The target is a nuclear transport factor 2 family protein from Roseobacteraceae: MTATLKDVIAEKSRQFEADFAAGDVAALVEGYYTADPVVIGQGIGTFTGPDGASAYFLGAVQDMKTAQLSTTSVQHEGSSAIETGRVVLTPRAGGAGDIHLAYVVVWQNGEDGWKVHMDYFMPAAA

The starting binder is a 113-residue nanobody: QVQLQESGGGLVQPGGSLRLSCAASGTTISFNAMGWYRQAPGKERELVASIFLSTRIKYAESVEGRFTISRDNVKNTLYLQMNSLKPEDTAMYYCRDQWYGSWGQGTQVTVSS

Co-folded model of the target and the binder:
Amino acid sequence: MTATLKDVIAEKSRQFEADFAAGDVAALVEGYYTADPVVIGQGIGTFTGPDGASAYFLGAVQDMKTAQLSTTSVQHEGSSAIETGRVVLTPRAGGAGDIHLAYVVVWQNGEDGWKVHMDYFMPAAA
Amino acid sequence: QVQLQESGGGLVQPGGSLRLSCAASGTTISFNAMGWYRQAPGKERELVASIFLSTRIKYAESVEGRFTISRDNVKNTLYLQMNSLKPEDTAMYYCRDQWYGSWGQGTQVTVSS
Repeated sequence: MTATLKDVIAEKSRQFEADFAAGDVAALVEGYYTADPVVIGQGIGTFTGPDGASAYFLGAVQDMKTAQLSTTSVQHEGSSAIETGRVVLTPRAGGAGDIHLAYVVVWQNGEDGWKVHMDYFMPAAA
Repeated sequence: QVQLQESGGGLVQPGGSLRLSCAASGTTISFNAMGWYRQAPGKERELVASIFLSTRIKYAESVEGRFTISRDNVKNTLYLQMNSLKPEDTAMYYCRDQWYGSWGQGTQVTVSS
């Protein structure tokens, strides 16, 4: 039985969450993103390539303890897919509450399987 | 609604120091892109310093080495430590939350000789 794309995305999301909680930015970036990703934070900036993605996530894991990903929708088109979803970030510093983001990501199925090529995130209501 | 309240401004002699505070409510600043801006009489509002996460801090060239942006995520408060103040630092200083586009009311810093 071939796993569905939603099953693949769920597995990748759990691995992302584990790598994030461990602070393992190298594993996170290599495992989740393609070789030449683009990560965009609304109002923050664009982080290109594996070095750009790594720079972003080094800061994120320093300030945030965990990330929890939830898929809202997936539109599959051949070797590409668009996923929308939500992230809840738990800060290491207490008292400020969790941070809620929305995302739109473009998945690509290449030689190394499904990985995220483009990742746009923005603030969301709780 | 995001609310930002600046404090800590005042009158100081050249070479002096001030610490500005920006208390935030209605948002959690630990992940927000936050900044300090200033507007001198007859000039446009300009970015002084910005912070996103602990690892992305930027300063205007005119203040680098003299000003330090920081935040206390537990108190949900943004700071600007201003050292070696010069008359040209005289301005109204504003705190900004870039994600909601919110501004505080400002706090006046006056450096007079």

The site spans a target helix carrying A55, Y56, G59, A60 and D63, hydrophobic strand residues including I44, F47, I99, L101 and F121, and loops around G43 and A96. Nanobody numbering is sequential rather than following an antibody scheme. All structures and outcomes here are computed, not measured.

## Variant 1: Moving a hydroxyl

Problem: Do F to Y at position 52 and S to A at position 54 together raise, lower or preserve predicted binding?

Solution: They lower it. In the starting design, F52 rests against target I44 and Y56, while S54 hydrogen bonds to target D63. Alanine cannot make the side-chain bond, which may matter, but the variant has no reliable pose and neither mutation is tested alone.

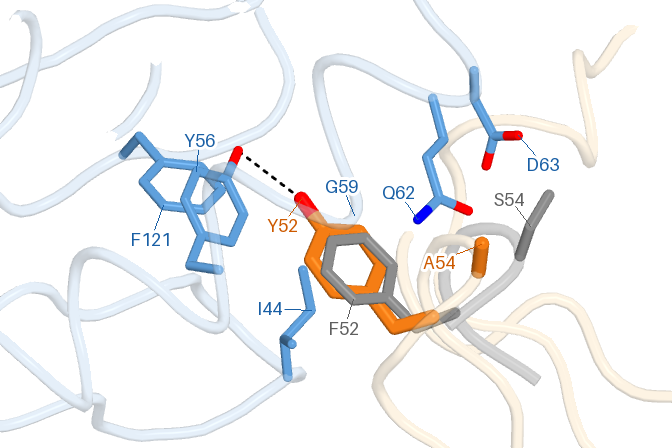
F to Y at position 52 and S to A at position 54, with old side chains gray, new ones orange, and target residues including I44, Y56 and D63 blue. Each close-up shows one of several predicted models, with close polar atoms joined by dashes; the discussion ignores those that don't recur across predictions.

## Variant 2: Glycine in CDR2

Problem: Is R to G at position 56 predicted to tighten binding over the starting design?

Solution: No, predicted binding is far weaker. Binder R56 lies against target F47, and with glycine the complex becomes uncertain. Losing that contact and loosening the loop are both plausible causes.

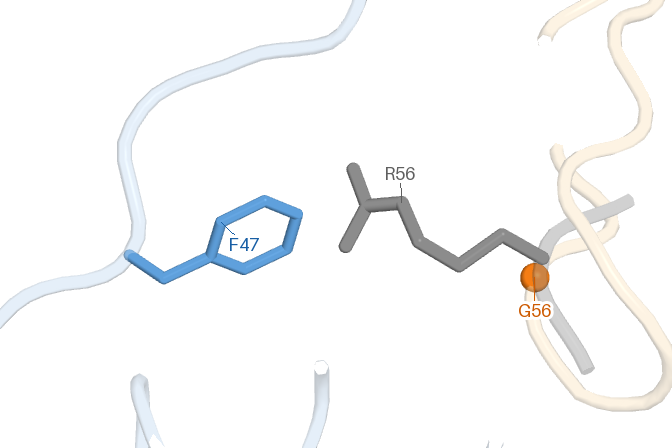
R to G at position 56, beside target F47.

## Variant 3: A ring at 56

Problem: A colleague expects R to F at position 56 to weaken binding. Does the prediction agree?

Solution: No, predicted binding is stronger, and this becomes the current lead. Arginine touches only target F47, whereas phenylalanine also reaches target A55 and Y56. Its nonpolar ring probably suits this aromatic patch.

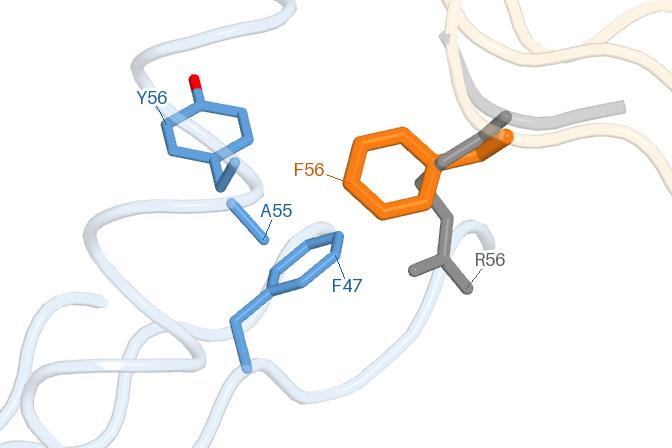
R to F at position 56, with target F47, A55 and Y56.

## Variant 4: Lysine and valine

Problem: What do S to K at position 54 and W to V at position 99 do to predicted binding?

Solution: They lower it sharply, leaving no dependable pose. In the current lead, S54 bonds to target D63, and W99 covers target I44, L101 and F121 through P123. Either change could be responsible.

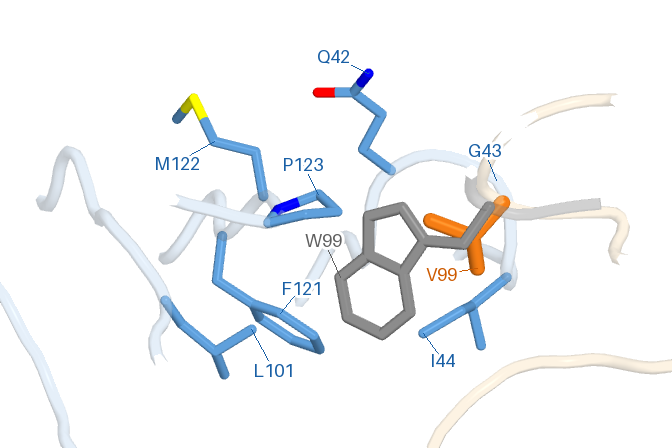
W to V at position 99, with target I44, L101, F121 and P123.

## Variant 5: An amide at 56

Problem: Does F to Q at position 56 give tighter modelled binding than the current lead?

Solution: No, it is weaker. Glutamine only grazes target F47 and A55 and misses target Y56, suggesting that a flexible amide replaces the ring poorly. Elsewhere, binder A33 gains target I44, while contacts with target A96 and F121 are lost from binder T28 and W99.

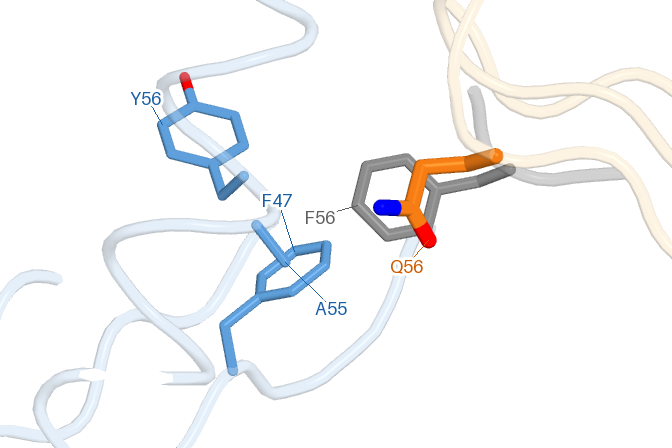
F to Q at position 56, with target F47, A55 and Y56.

## Variant 6: A charge at 56

Problem: Is my colleague right to expect poorer binding from F to K at position 56?

Solution: Yes, predicted binding falls. Like the original arginine, lysine reaches target F47 but not A55 or Y56. A long charged chain apparently covers too little of the patch.

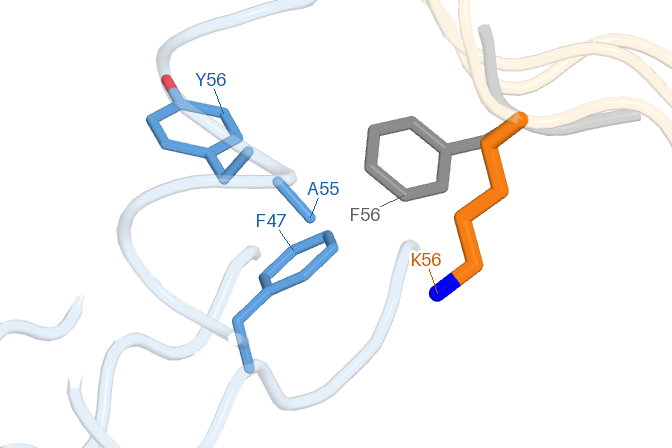
F to K at position 56, with target F47, A55 and Y56.

## Variant 7: Two tyrosines

Problem: Do L to Y at position 53 and F to Y at position 56 raise, lower or preserve predicted binding?

Solution: They lower it greatly. Tyrosine at 53 keeps leucine's helix contacts and adds target D63, but tyrosine at 56 retains only target F47. Binder F31, T55 and W99 each lose a contact, though A33 gains one. The combined bulk may shift the fit.

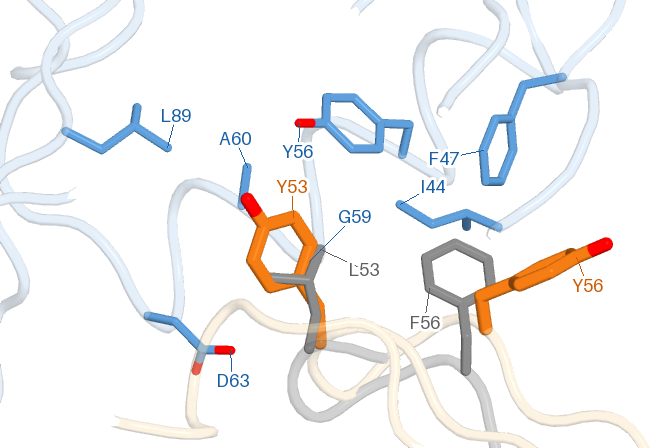
L to Y at position 53 and F to Y at position 56, with target F47, Y56, A60 and D63.

## Variant 8: Two glutamates

Problem: With T to E at position 55 and Y to E at position 100, is binding predicted to tighten?

Solution: No, it is predicted to be far weaker, with no trustworthy pose. The current lead sets T55 against target G59 and Y100 against target P123. Neither partner offers a countercharge, so burying glutamates there could be costly.

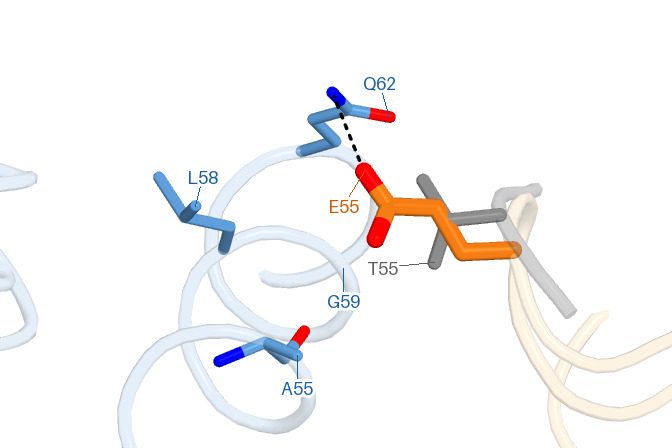
T to E at position 55, with target L58, G59 and Q62.

## Variant 9: Polar swaps in CDR1 and CDR3

Problem: My colleague expects N to D at position 32 with Q to N at position 98 to hurt binding. Is that the prediction?

Solution: No, predicted binding is far stronger, and both mutations join the current lead. Neither original residue touches the target steadily. The shorter N98 now hydrogen bonds to the backbone of target G43, while D32 still has no steady contact. That bond may help, but the gain belongs to the pair.

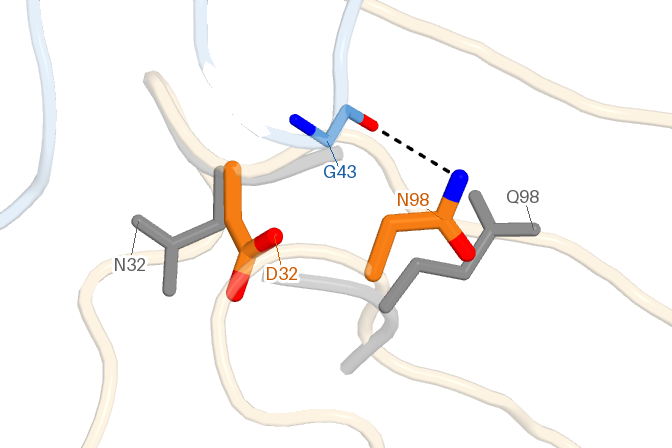
Q to N at position 98 and N to D at position 32, with target G43.

## Variant 10: Valine at 56

Problem: Which way does F to V at position 56 move predicted binding, if at all?

Solution: Steeply down. Valine keeps target F47 but loses A55 and Y56, and binder L53 slips off target D63. Hydrophobicity without reach seems insufficient.

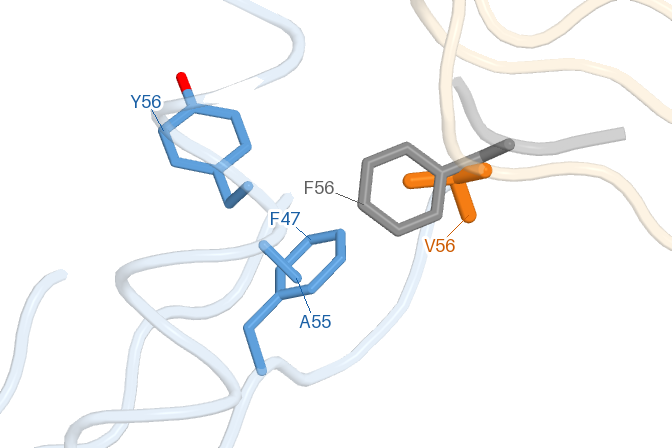
F to V at position 56, with target F47, A55 and Y56.

## Variant 11: Isoleucine and glutamine

Problem: Do S to I at position 30 and F to Q at position 56 tighten modelled binding?

Solution: No, they weaken it. I30 settles against target M64, P91 and I99, which serine only brushes. Q56 trades the ring's packing for a hydrogen bond to the backbone of target A55. Since glutamine alone hurts in variant 5, it is the likelier cause.

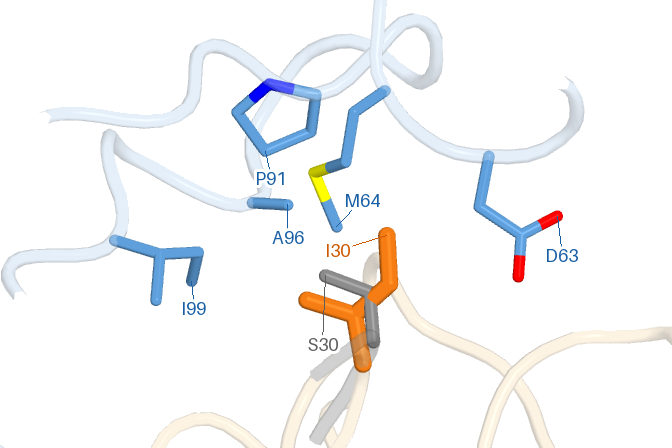
S to I at position 30, with target M64, P91 and I99.

## Variant 12: Valine at 99

Problem: A colleague thinks W to V at position 99, on its own, weakens predicted binding. Does it?

Solution: No, predicted binding strengthens, and V99 joins the current lead. Valine keeps target I44 and P123 but gives up L101, F121 and M122, and binder N98 loses its bond to target G43. These contacts do not explain the gain. The result casts suspicion on the lysine in variant 4, although the background differs.

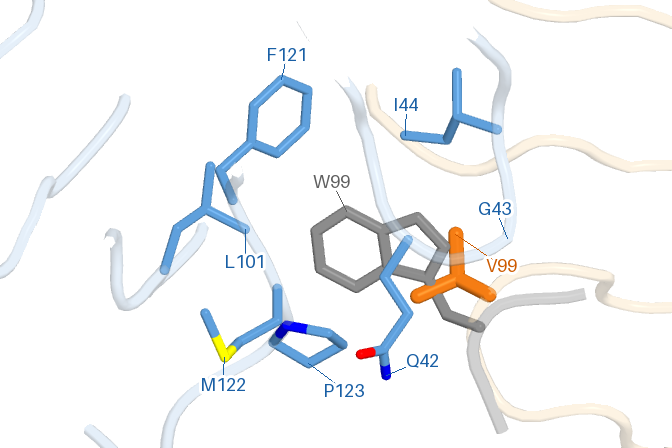
W to V at position 99, with target G43, I44, F121 and P123.

## Variant 13: A ring at 28

Problem: Does T to F at position 28 raise, lower or preserve predicted binding?

Solution: It lowers it sharply. T28 touches target A96 and I99 and hydrogen bonds to the backbone of target G97. Phenylalanine may be too bulky here, though its pose is too uncertain to tell.

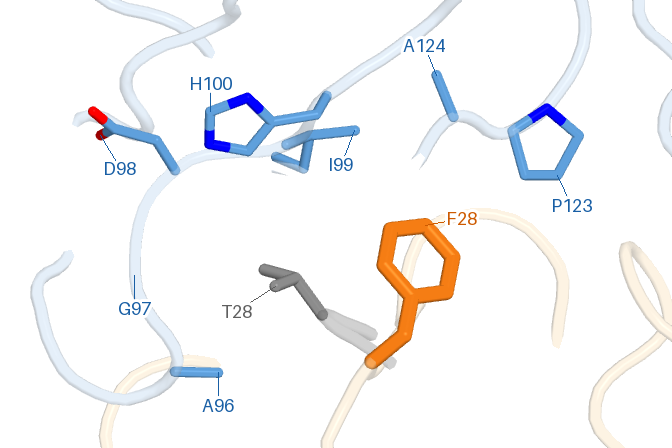
T to F at position 28, overlaid on the current lead's pose, with target A96, G97 and I99.

## Variant 14: Isoleucine at 28

Problem: Is T to I at position 28 predicted to tighten binding?

Solution: No, predicted binding is essentially unchanged, so threonine stays. Isoleucine loses the hydrogen bond but fits against target A96, G97 and I99. Both residues branch at the beta carbon, so shape may matter more than the hydroxyl.

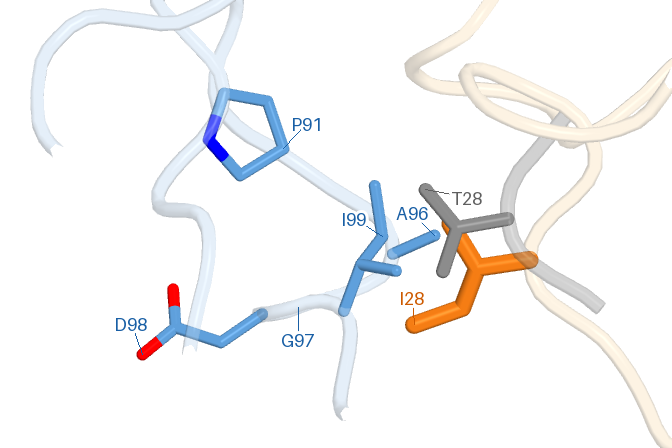
T to I at position 28, with target A96, G97 and I99.

## Variant 15: Two aliphatic side chains

Problem: Is my colleague right to expect weaker binding from T to L at position 28 with Y to I at position 100?

Solution: Yes, predicted binding is much weaker. L28 touches only target G97, I100 loses tyrosine's contact with target P123, and the salt bridge from binder R71 to target D63 disappears. Any of these losses could contribute.

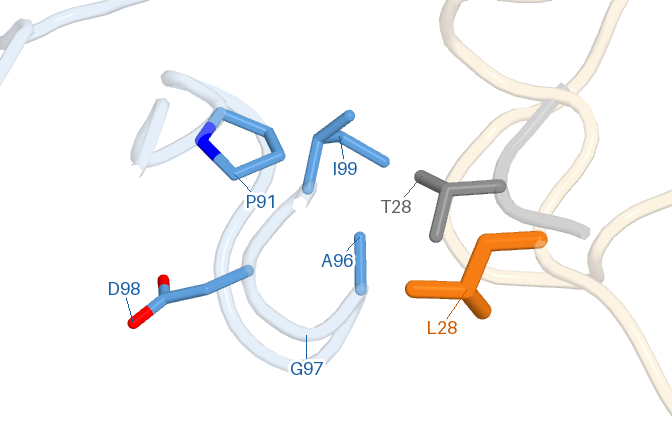
T to L at position 28, with target A96, G97 and I99.

## Variant 16: Isoleucine at 55

Problem: How does T to I at position 55 affect predicted binding?

Solution: It lowers it. Both residues sit against target G59, so the contacts leave the drop unexplained.

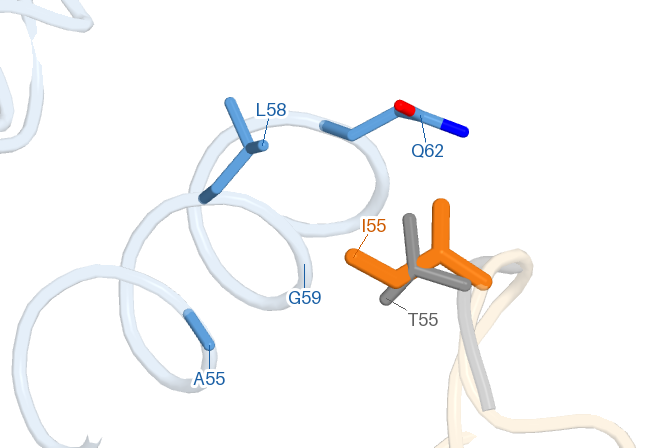
T to I at position 55, with target L58, G59 and Q62.

## Variant 17: Leucine at 30

Problem: Does S to L at position 30 give tighter computed binding than the current lead?

Solution: No, it is about the same, and serine stays. Leucine firms up faint contacts with target M64 and P91, but binder T28 loses target A96. The effects may cancel.

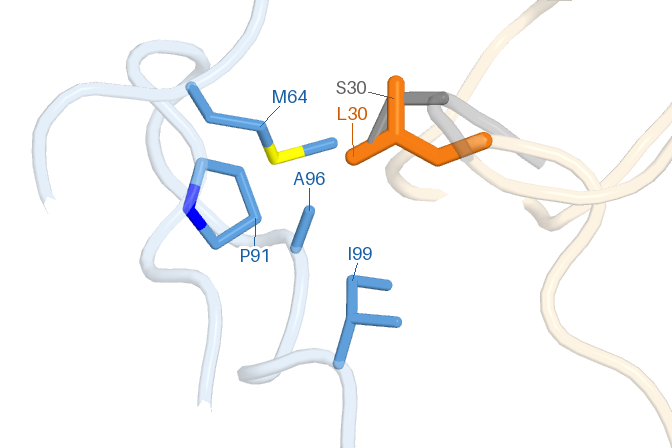
S to L at position 30, with target M64, P91 and A96.

## Variant 18: An amide at 53

Problem: My colleague suspects that L to N at position 53 weakens binding. Does the prediction agree?

Solution: Yes, by a wide margin. Leucine covers target G59, A60 and D63, while asparagine keeps only G59. Binder S54 also loses its hydrogen bonds to target D63, and binder T28 shifts from target A96 to P91. Leucine probably helps seat CDR2 on the helix.

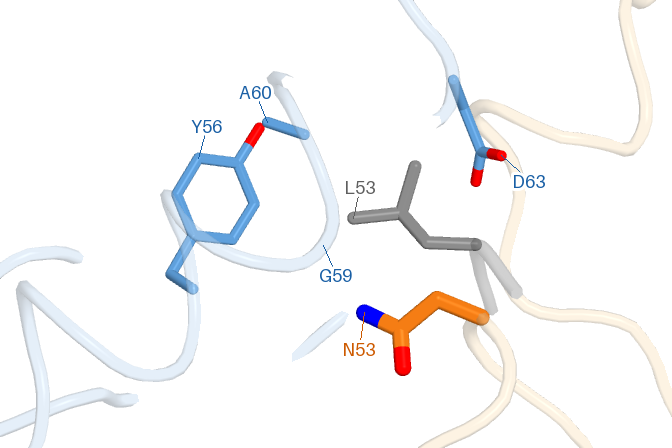
L to N at position 53, with target G59, A60 and D63.

## Variant 19: Serine at 56

Problem: Does F to S at position 56 raise, lower or preserve predicted binding?

Solution: It lowers it greatly. Serine makes no lasting target contact, and binder T28 loses target A96. As with glycine and valine, a short side chain seems unable to span the aromatic patch.

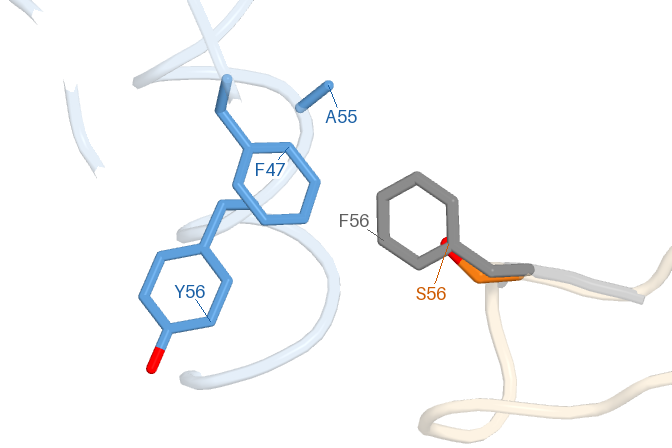
F to S at position 56, with target F47, A55 and Y56.

## What this target wants

The best design is variant 12, predicted to bind far better than the start and modelled with a confident interface. It carries N to D at position 32, R to F at position 56, Q to N at position 98 and W to V at position 99.

Its sequence is: QVQLQESGGGLVQPGGSLRLSCAASGTTISFDAMGWYRQAPGKERELVASIFLSTFIKYAESVEGRFTISRDNVKNTLYLQMNSLKPEDTAMYYCRDNVYGSWGQGTQVTVSS

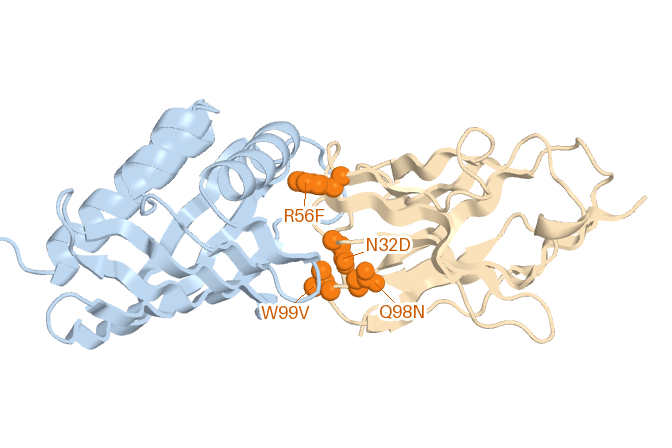
The final complex, with the target pale blue, the binder pale orange and side chains that differ from the start as orange spheres.

In CDR2, the predictions favor phenylalanine at 56, spanning target F47, A55 and Y56, over small, polar or charged residues. They favor nonpolar L53 and small, polar T55 against the helix. Binder F52 covers target I44 and Y56, while binder S54 and R71 engage target D63, though none of these three is tested alone.

In CDR1, the unvaried F31 occupies a broad hydrophobic patch including target M64, L89, I99 and F121. The predictions favor beta-branched threonine or isoleucine at 28, and show no benefit from leucine at 30. They also favor D32 and N98 as a pair, and compact valine over tryptophan at 99, a reminder that more contact need not mean a better design.

The predictions argue against phenylalanine at 28, asparagine at 53 and isoleucine at 55. Replacing Y100, which rests on target P123, also looks risky, although that evidence comes only from paired mutations.